A histidine sits partway along one helix of our target, with valine and leucine side chains beside it and glutamates to either side. Nearby, another helix adds more hydrophobic surface and a pair of arginines. This is our binding site, on a hemerythrin-like domain-containing protein from Pseudomonadota.

Here is the target: MLSMDTLNRQNHEIAELTKVLAHLIRERELCDTAIASSLLDRYVARVQEHFERNNTQIYGELLTHQDVAVNNTARRFLEGEKEIKKLFNDFVGHWCRRGLHIDNHERFTSEAEDIFRLVSRRIQAECEELYPLARRVDQGTGMAQHA

And here is the starting design, a minibinder of 94 residues: EESKKKKKKRKKFRLRRKLLRLLKRLQSLLEEAEEADEASSGGGSSSSEDERKSREIFRAIADTLEEITSALAELRAIGVDEEEIKKLFRAFRQ

Here is the predicted structure of the unmutated complex.
């Protein structure tokens, strides 16, 4: 069902790629290399896989849950994800659609750093709030405790 | 004066060769990462050995980028202009 090991592994890989890319993109000549294009393509794929995994493994049970608080939290996270995916897809479409192409390095770097920050903060929020909620719901009636 | 110019020229040559070697290494590390992905995907499930290998590859990538940045800084410090630096990257352009 929900695999915290898989989610943690994906989050770590995205964090590793973020660090590498944030360093790499500051050097203009590196940005024009096939090396940079490959690393950014990998980052994009991992982020897209991350959101797809959320959609297939997290939101379904939460959005249909009878507890209003659970449902409301899931809706808030889903709406936030849609907004981030829109910004992410705009970035990818602008800079990466047919291979990385940079006609303005300062603008690319600024937008990329914004995307890196948005994705990182989103994943942190998921780890702190969404995933613990999903784990509690997945364990449902079995998690009832005697006080 | 002319000894300084000759020494600068030799340092420029050494740094250019170092930079090209580092870029080739970075390219090889990316190929290694892609090969690791293909092996993992074909095998089905991820393991802690696969995770450890991935971490090692990305640590090596980060270390190589630091060396590239340092070599570029040294080239700039001895007066190599951006157009010459751009030419060094030509073989690695997409």
């Amino acid at each position: 069902m929900l695999s915290m090991d898989t989610l943690n592994r994906q989050n770590h890989e995205i964090a590793e790629l973020t660090k590498v890319l944030a360093h790499l993109i500051r050097e203009r000549e590196l940005c024009d290399t096939a090396i940079a294009s490959s690393l950014l393509d990998r980052y994009v794929a991992r982020v897209q896989e991350h959101f797809e995994r959320n959609n297939t493994q997290i939101y379904g049970e939460l959005l249909t849950h009878q507890d209003v608080a659970v449902n409301n939290t899931a809706r808030r996270f889903l709406e936030g994800e849609k907004e981030i995916k829109k910004l992410f897809n705009d970035f990818v479409g602008h800079w990466c659609r047919r291979g990385l192409h940079i006609d303005n390095h300062e603008r690319f770097t600024s937008e990329a750093e914004d995307i890196f920050r948005l994705v990182s903060r989103r994943i942190q929020a998921e780890c702190e709030e969404l995933y613990p909620l999903a784990r509690r719901v997945d364990q449902g009636t079995g998690m009832a405790q005697h006080a | 004066e002319e000894s300084k110019k000759k020494k600068k020229k030799r340092k420029k040559f050494r740094l250019r060769r170092k930079l090209l070697r580092l870029l080739k290494r970075l390219q090889s590390l990316l190929e290694e990462a892609e090969e690791a992905d293909e092996a993992s995907s074909g095998g089905g499930s991820s393991s802690s050995e696969d995770e450890r290998k991935s971490r090692e590859i990305f640590r090596a990538i980060a270390d190589t980028l630091e060396e590239i940045t340092s070599a570029l800084a040294e080239l700039r410090a001895i007066g190599v202009d951006e157009e010459e630096i751009k030419k060094l990257f030509r073989a690695f352009r997409q």

Every structure and outcome you will meet is computed, and none is measured.

The binder presents three helices. The first lies against the target's I35, L39, R42 and R46. The second runs from the target's R9 to E27, past that histidine, H23. The third, with the tail, covers the target's E29 to S37. Each variant is made from the running best and compared with it.

We begin with S54Y, A62V and E82S, and predicted affinity decreases sharply. Y54 and S82 gain hydrogen bonds to the target's E13 and E29, respectively, while V62 only grazes the surface. Elsewhere, the binder's Q27, R55 and F58 lose contact with the target's I35, H12 and R42, which may outweigh the new bonds.

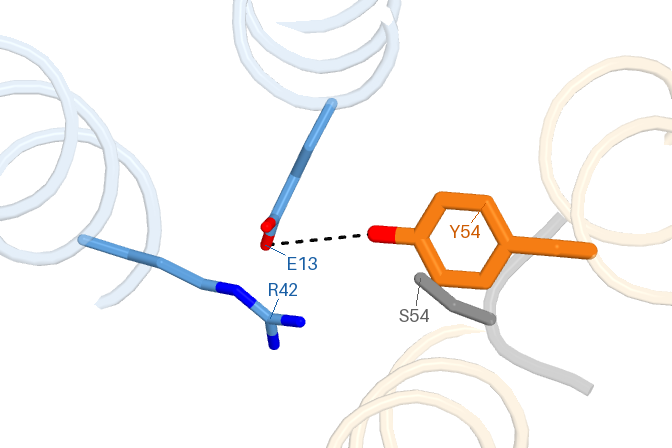
S54Y beside the target's E13 and R42, with the old side chain gray, the new one orange and target residues blue. Only one of the repeated predictions is pictured each time, with dashes for its possible hydrogen bonds; the discussion ignores those that don't recur across predictions.

Next come K86E, F89R and F92T, and predicted binding is far weaker. The original residues rest against the target's E29, L30 and T33. The variant cannot be placed reliably, so we can only suspect the removal of two aromatic rings, or the acid introduced near the target's E29.

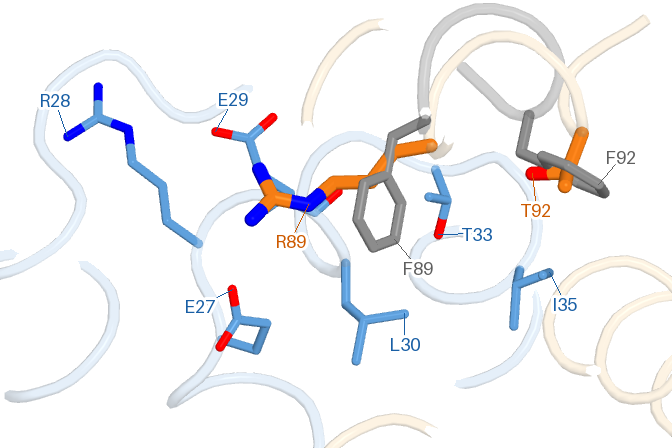
F89R and F92T, laid onto the earlier pose, with the target's E29, L30, T33 and I35.

With L30M, L65S and R93Y, we get a large predicted loss. M30 keeps the target's L39 but loses I35, and little S65 cannot cover the target's V20 and L24 as leucine does. Y93 trades a salt bridge with the target's D32 for contact with T33, A34 and I35. Poorer hydrophobic burial is one plausible cause.

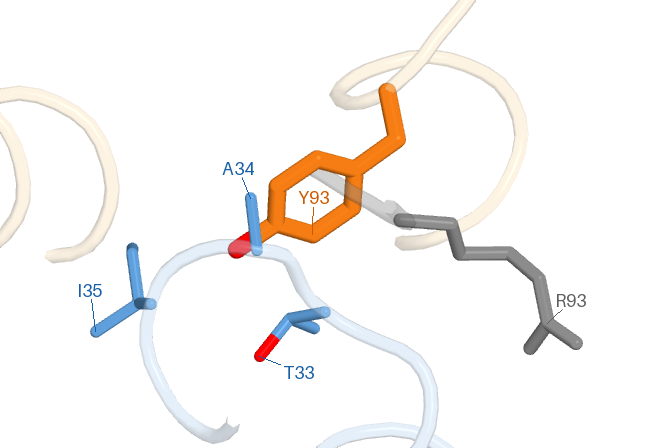
R93Y near the target's T33, A34 and I35, with the old binder laid onto the new pose.

Now take I61L, K86E and F89M: predicted binding is greatly reduced. L61 hardly reaches the target's V20, and M89 gives up the target's L30 and T33. The binder's E86 and E82 both sit near the target's E29, so looser packing may be compounded by repulsion.

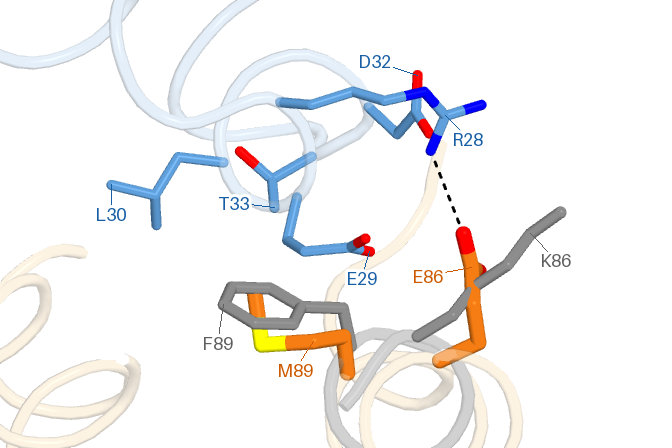
F89M and K86E with the target's E29, L30, D32 and T33.

The variant carrying I61E, T69H and Q94L is far inferior by the score. H69 still engages the target's H23, but E61 sets a charge against the target's nonpolar V20. L94 loses the hydrogen bonds that Q94 makes to the target's D32, S37 and L100. Either change could be costly.

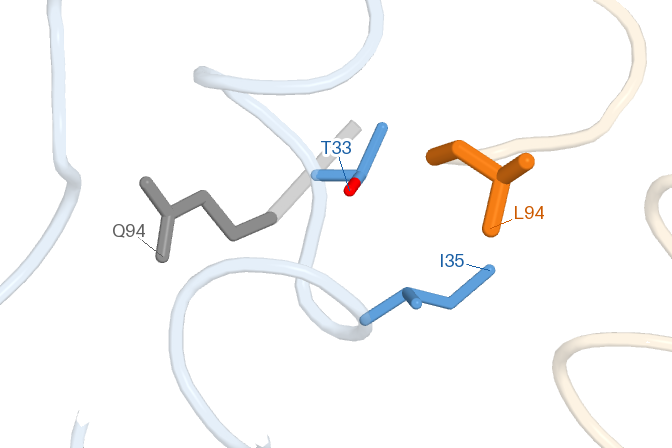
Q94L near the target's T33 and I35, with the old binder laid onto the new pose.

What about A62R, K86R and F89Y? Predicted affinity decreases steeply. The arginines form salt bridges with the target's E16 and E29, although R62 also approaches the target's positive K19. Y89 loses the target's T33, and the tail loses a backbone bond to the target's D32. The added charge pairs apparently do not compensate.

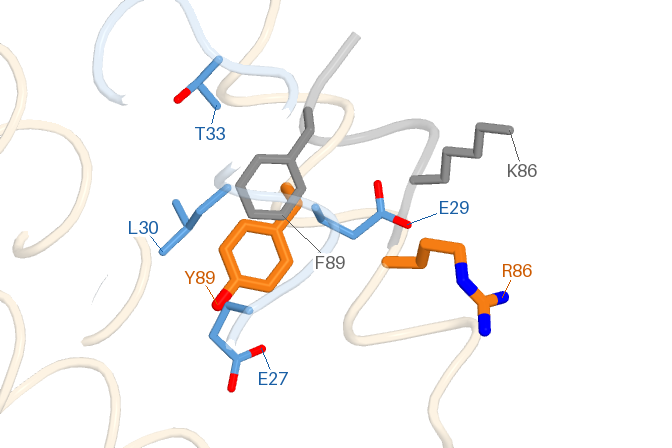
F89Y and K86R with the target's E27, E29, L30 and T33.

L23V, L65F and Q94V together make predicted binding much weaker. Position 23 stays marginal, and F65 actually reaches further, adding the target's L30 and L39. But V94 forfeits the hydrogen bonds of Q94, just as leucine does. That pattern points toward the tail, though no variant isolates it.

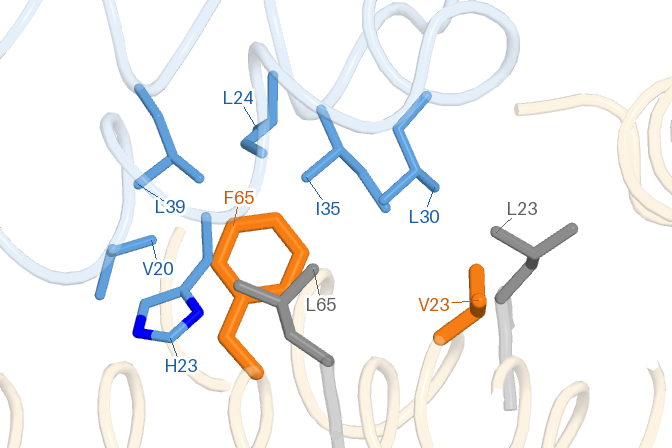
L65F and L23V among the target's V20, L24, L30, I35 and L39.

We turn to S47E, F58Y and T69S, and predicted binding is improved. Y58 keeps the ring against the target's E16 and L17 and adds hydrogen bonds to E13 and R42. Tyrosine seems well suited to this border between greasy and charged surface. E47 bonds to the target's T6, despite the nearby D5, and S69 preserves the bond to the target's H23. We cannot divide the credit, and all three mutations go forward in the running best.

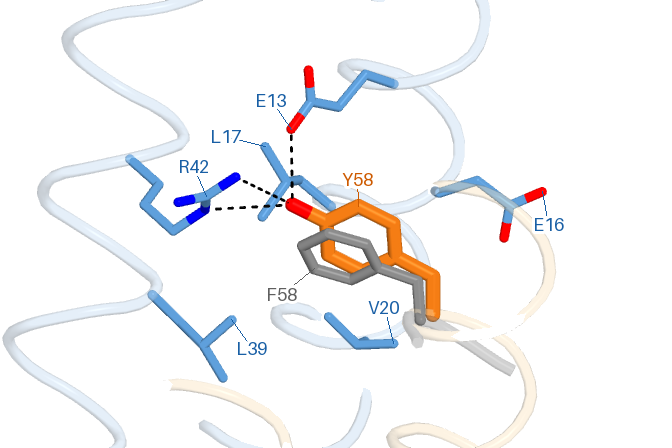
F58Y with the target's E13, E16, L17 and R42.

On that background, E32Q, L75F and F89I bring a large predicted loss. Positions 32 and 75 have no lasting contact with the target before or after. I89 loses the target's L30, while Y58 and S69 lose their bonds to the target's E13 and H23. The ring at 89 may help seat the binder, though L75F could also act internally.

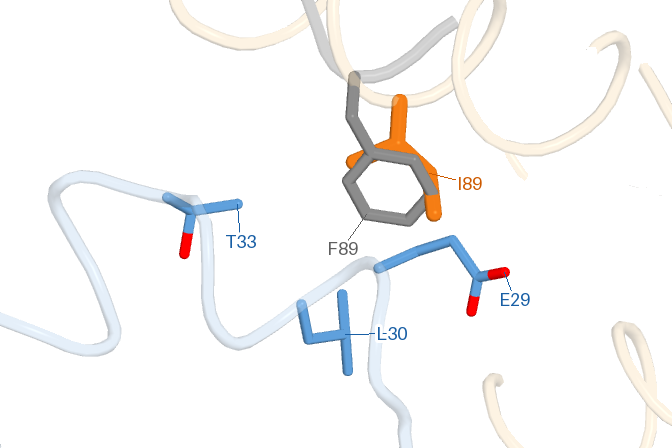
F89I with the target's E29, L30 and T33.

With R10A, E51R and S54Y, predicted binding is essentially unchanged. Position 10 stays off the interface, R51 leans on the target's R9 as glutamate does, and Y54 makes fuller contact with the target's E13. These look like peripheral adjustments, and the running best stays as it is.

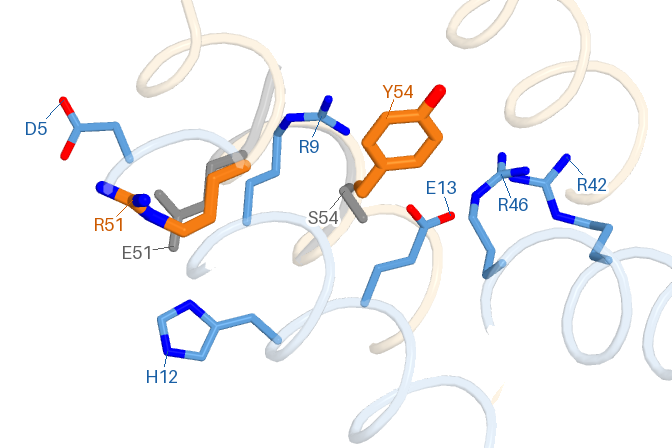
E51R and S54Y with the target's R9, H12, E13 and R42.

For E47R, I61E and E82Q, predicted affinity decreases greatly. Two of these mutations remove acids near the target's D5 and E29, which sounds helpful, but no dependable binding arrangement emerges. We have no new contacts to read, although glutamate opposite the target's V20 is again a suspect.

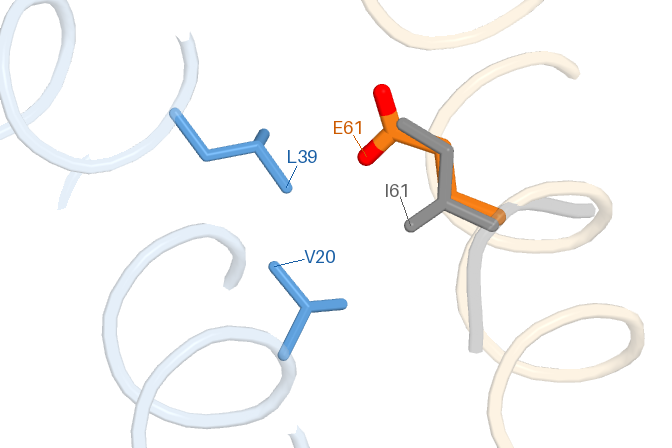
I61E, laid onto the earlier pose, with the target's V20 and L39.

Then we have A33G, E66D and R93E, and predicted binding is strongly reduced. D66 gains a hydrogen bond to the target's H23, but S69 loses its own. E93 leaves the target's acidic D32 for A34. G33 no longer brushes the target's R42, and the binder's D37 loses its salbridge partner in that arginine, perhaps because glycine loosens the helix.

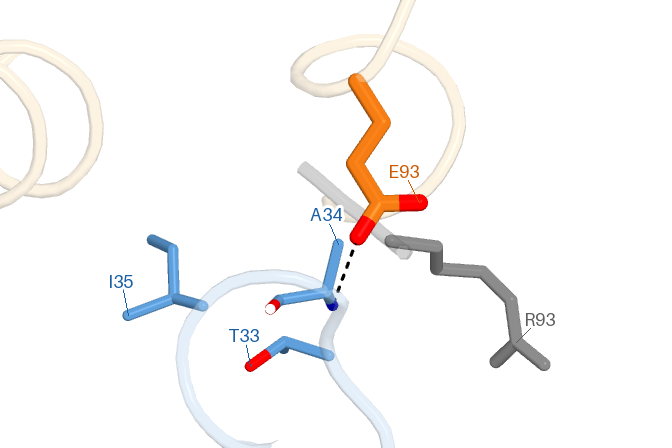
R93E near the target's T33, A34 and I35, with the old binder laid onto the new pose.

The combination of L30F, A62V and R76M is far inferior by the score. Its placement is too uncertain for contacts to explain why. Phenylalanine may crowd the target's I35 and L39, where leucine fits, and methionine cannot reproduce the salt bridge from R76 to the target's E27.

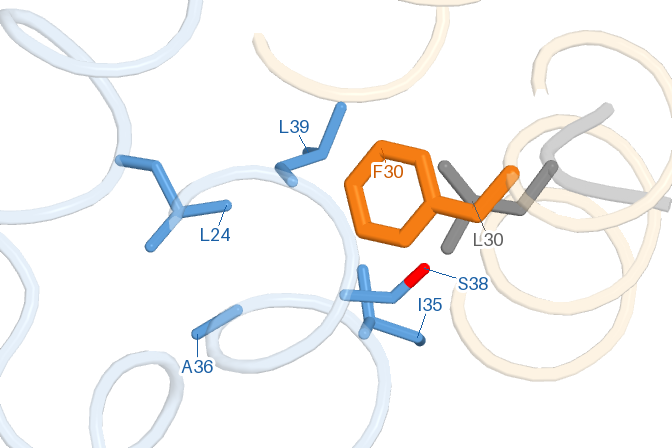
L30F, laid onto the earlier pose, with the target's L24, I35, S38 and L39.

Q27F, I61T and L65I give weaker predicted binding. F27 adds contact with the target's A34, and T61 still meets the target's V20, but I65 loses that valine. A more polar residue at 61 and a differently branched one at 65 probably cover this hydrophobic patch less well.

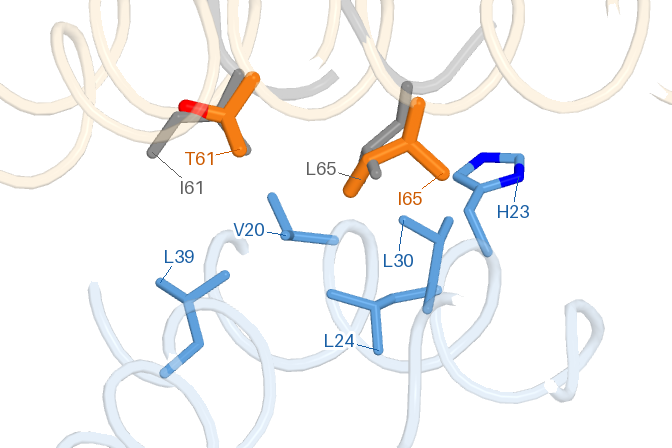
L65I and I61T with the target's V20, H23 and L24.

Now consider E32Q, A33L and S54Y: predicted affinity increases. L33 rests against the target's R42, which alanine only skims. Arginine has a hydrocarbon stem, so leucine is a reasonable partner. Q32 stays off the interface, and Y54 lightly brushes the target's E13 and R42. The binder's E51 also gains a bond to the target's H12, and the binder's D37 is no longer close to the target's like-charged E13. A33L is a tempting explanation, but it is never tried alone. All three mutations are kept.

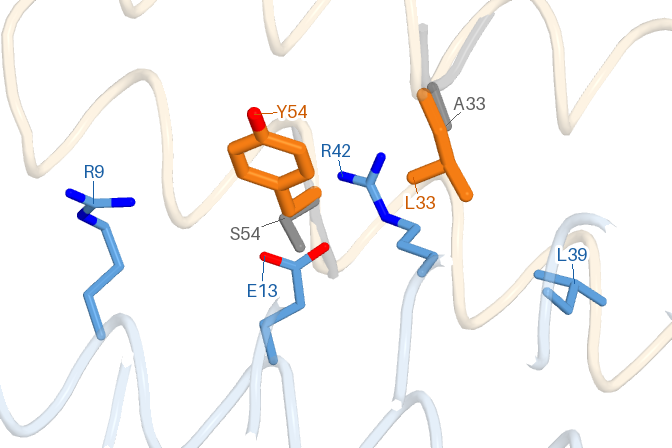
A33L and S54Y with the target's R9, E13, L39 and R42.

That variant is our overall best, carrying E32Q, A33L, S47E, S54Y, F58Y and T69S, with a confidently modelled interface and stronger predicted binding than the start.

Here is its sequence: EESKKKKKKRKKFRLRRKLLRLLKRLQSLLEQLEEADEASSGGGSSESEDERKYREIYRAIADTLEEISSALAELRAIGVDEEEIKKLFRAFRQ

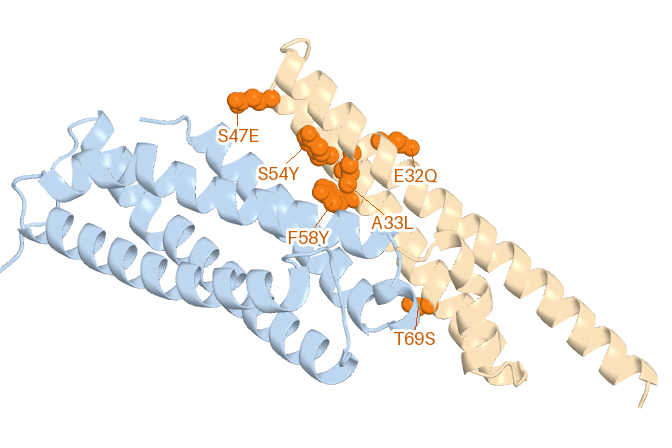
The whole final complex, with the target pale blue, the binder pale orange and the mutated side chains as orange spheres.

So what does this target want? The mutations always come in groups, so our lessons about single positions are inferences. The predictions favor a hydrophobic center, with the binder's L30 on the target's I35 and L39, I61 and L65 over the target's V20 and L24 patch, and F89 on the target's E29 and L30. Around the target's R42, they favor leucine at binder position 33, aspartate at 37 and a hydrogen-bonding tyrosine at 58.

Along the rim, they favor polar partners: E47 for the target's T6, a small hydroxyl side chain at 69 for its H23, R76 for its E27, and R93 and Q94 for its D32 to S37 stretch. They argue against putting a charge at binder position 61, reshaping the central hydrophobic side chains, replacing F89 or making the tail greasy, even when the variant offers a new hydrogen bond or salt bridge in return.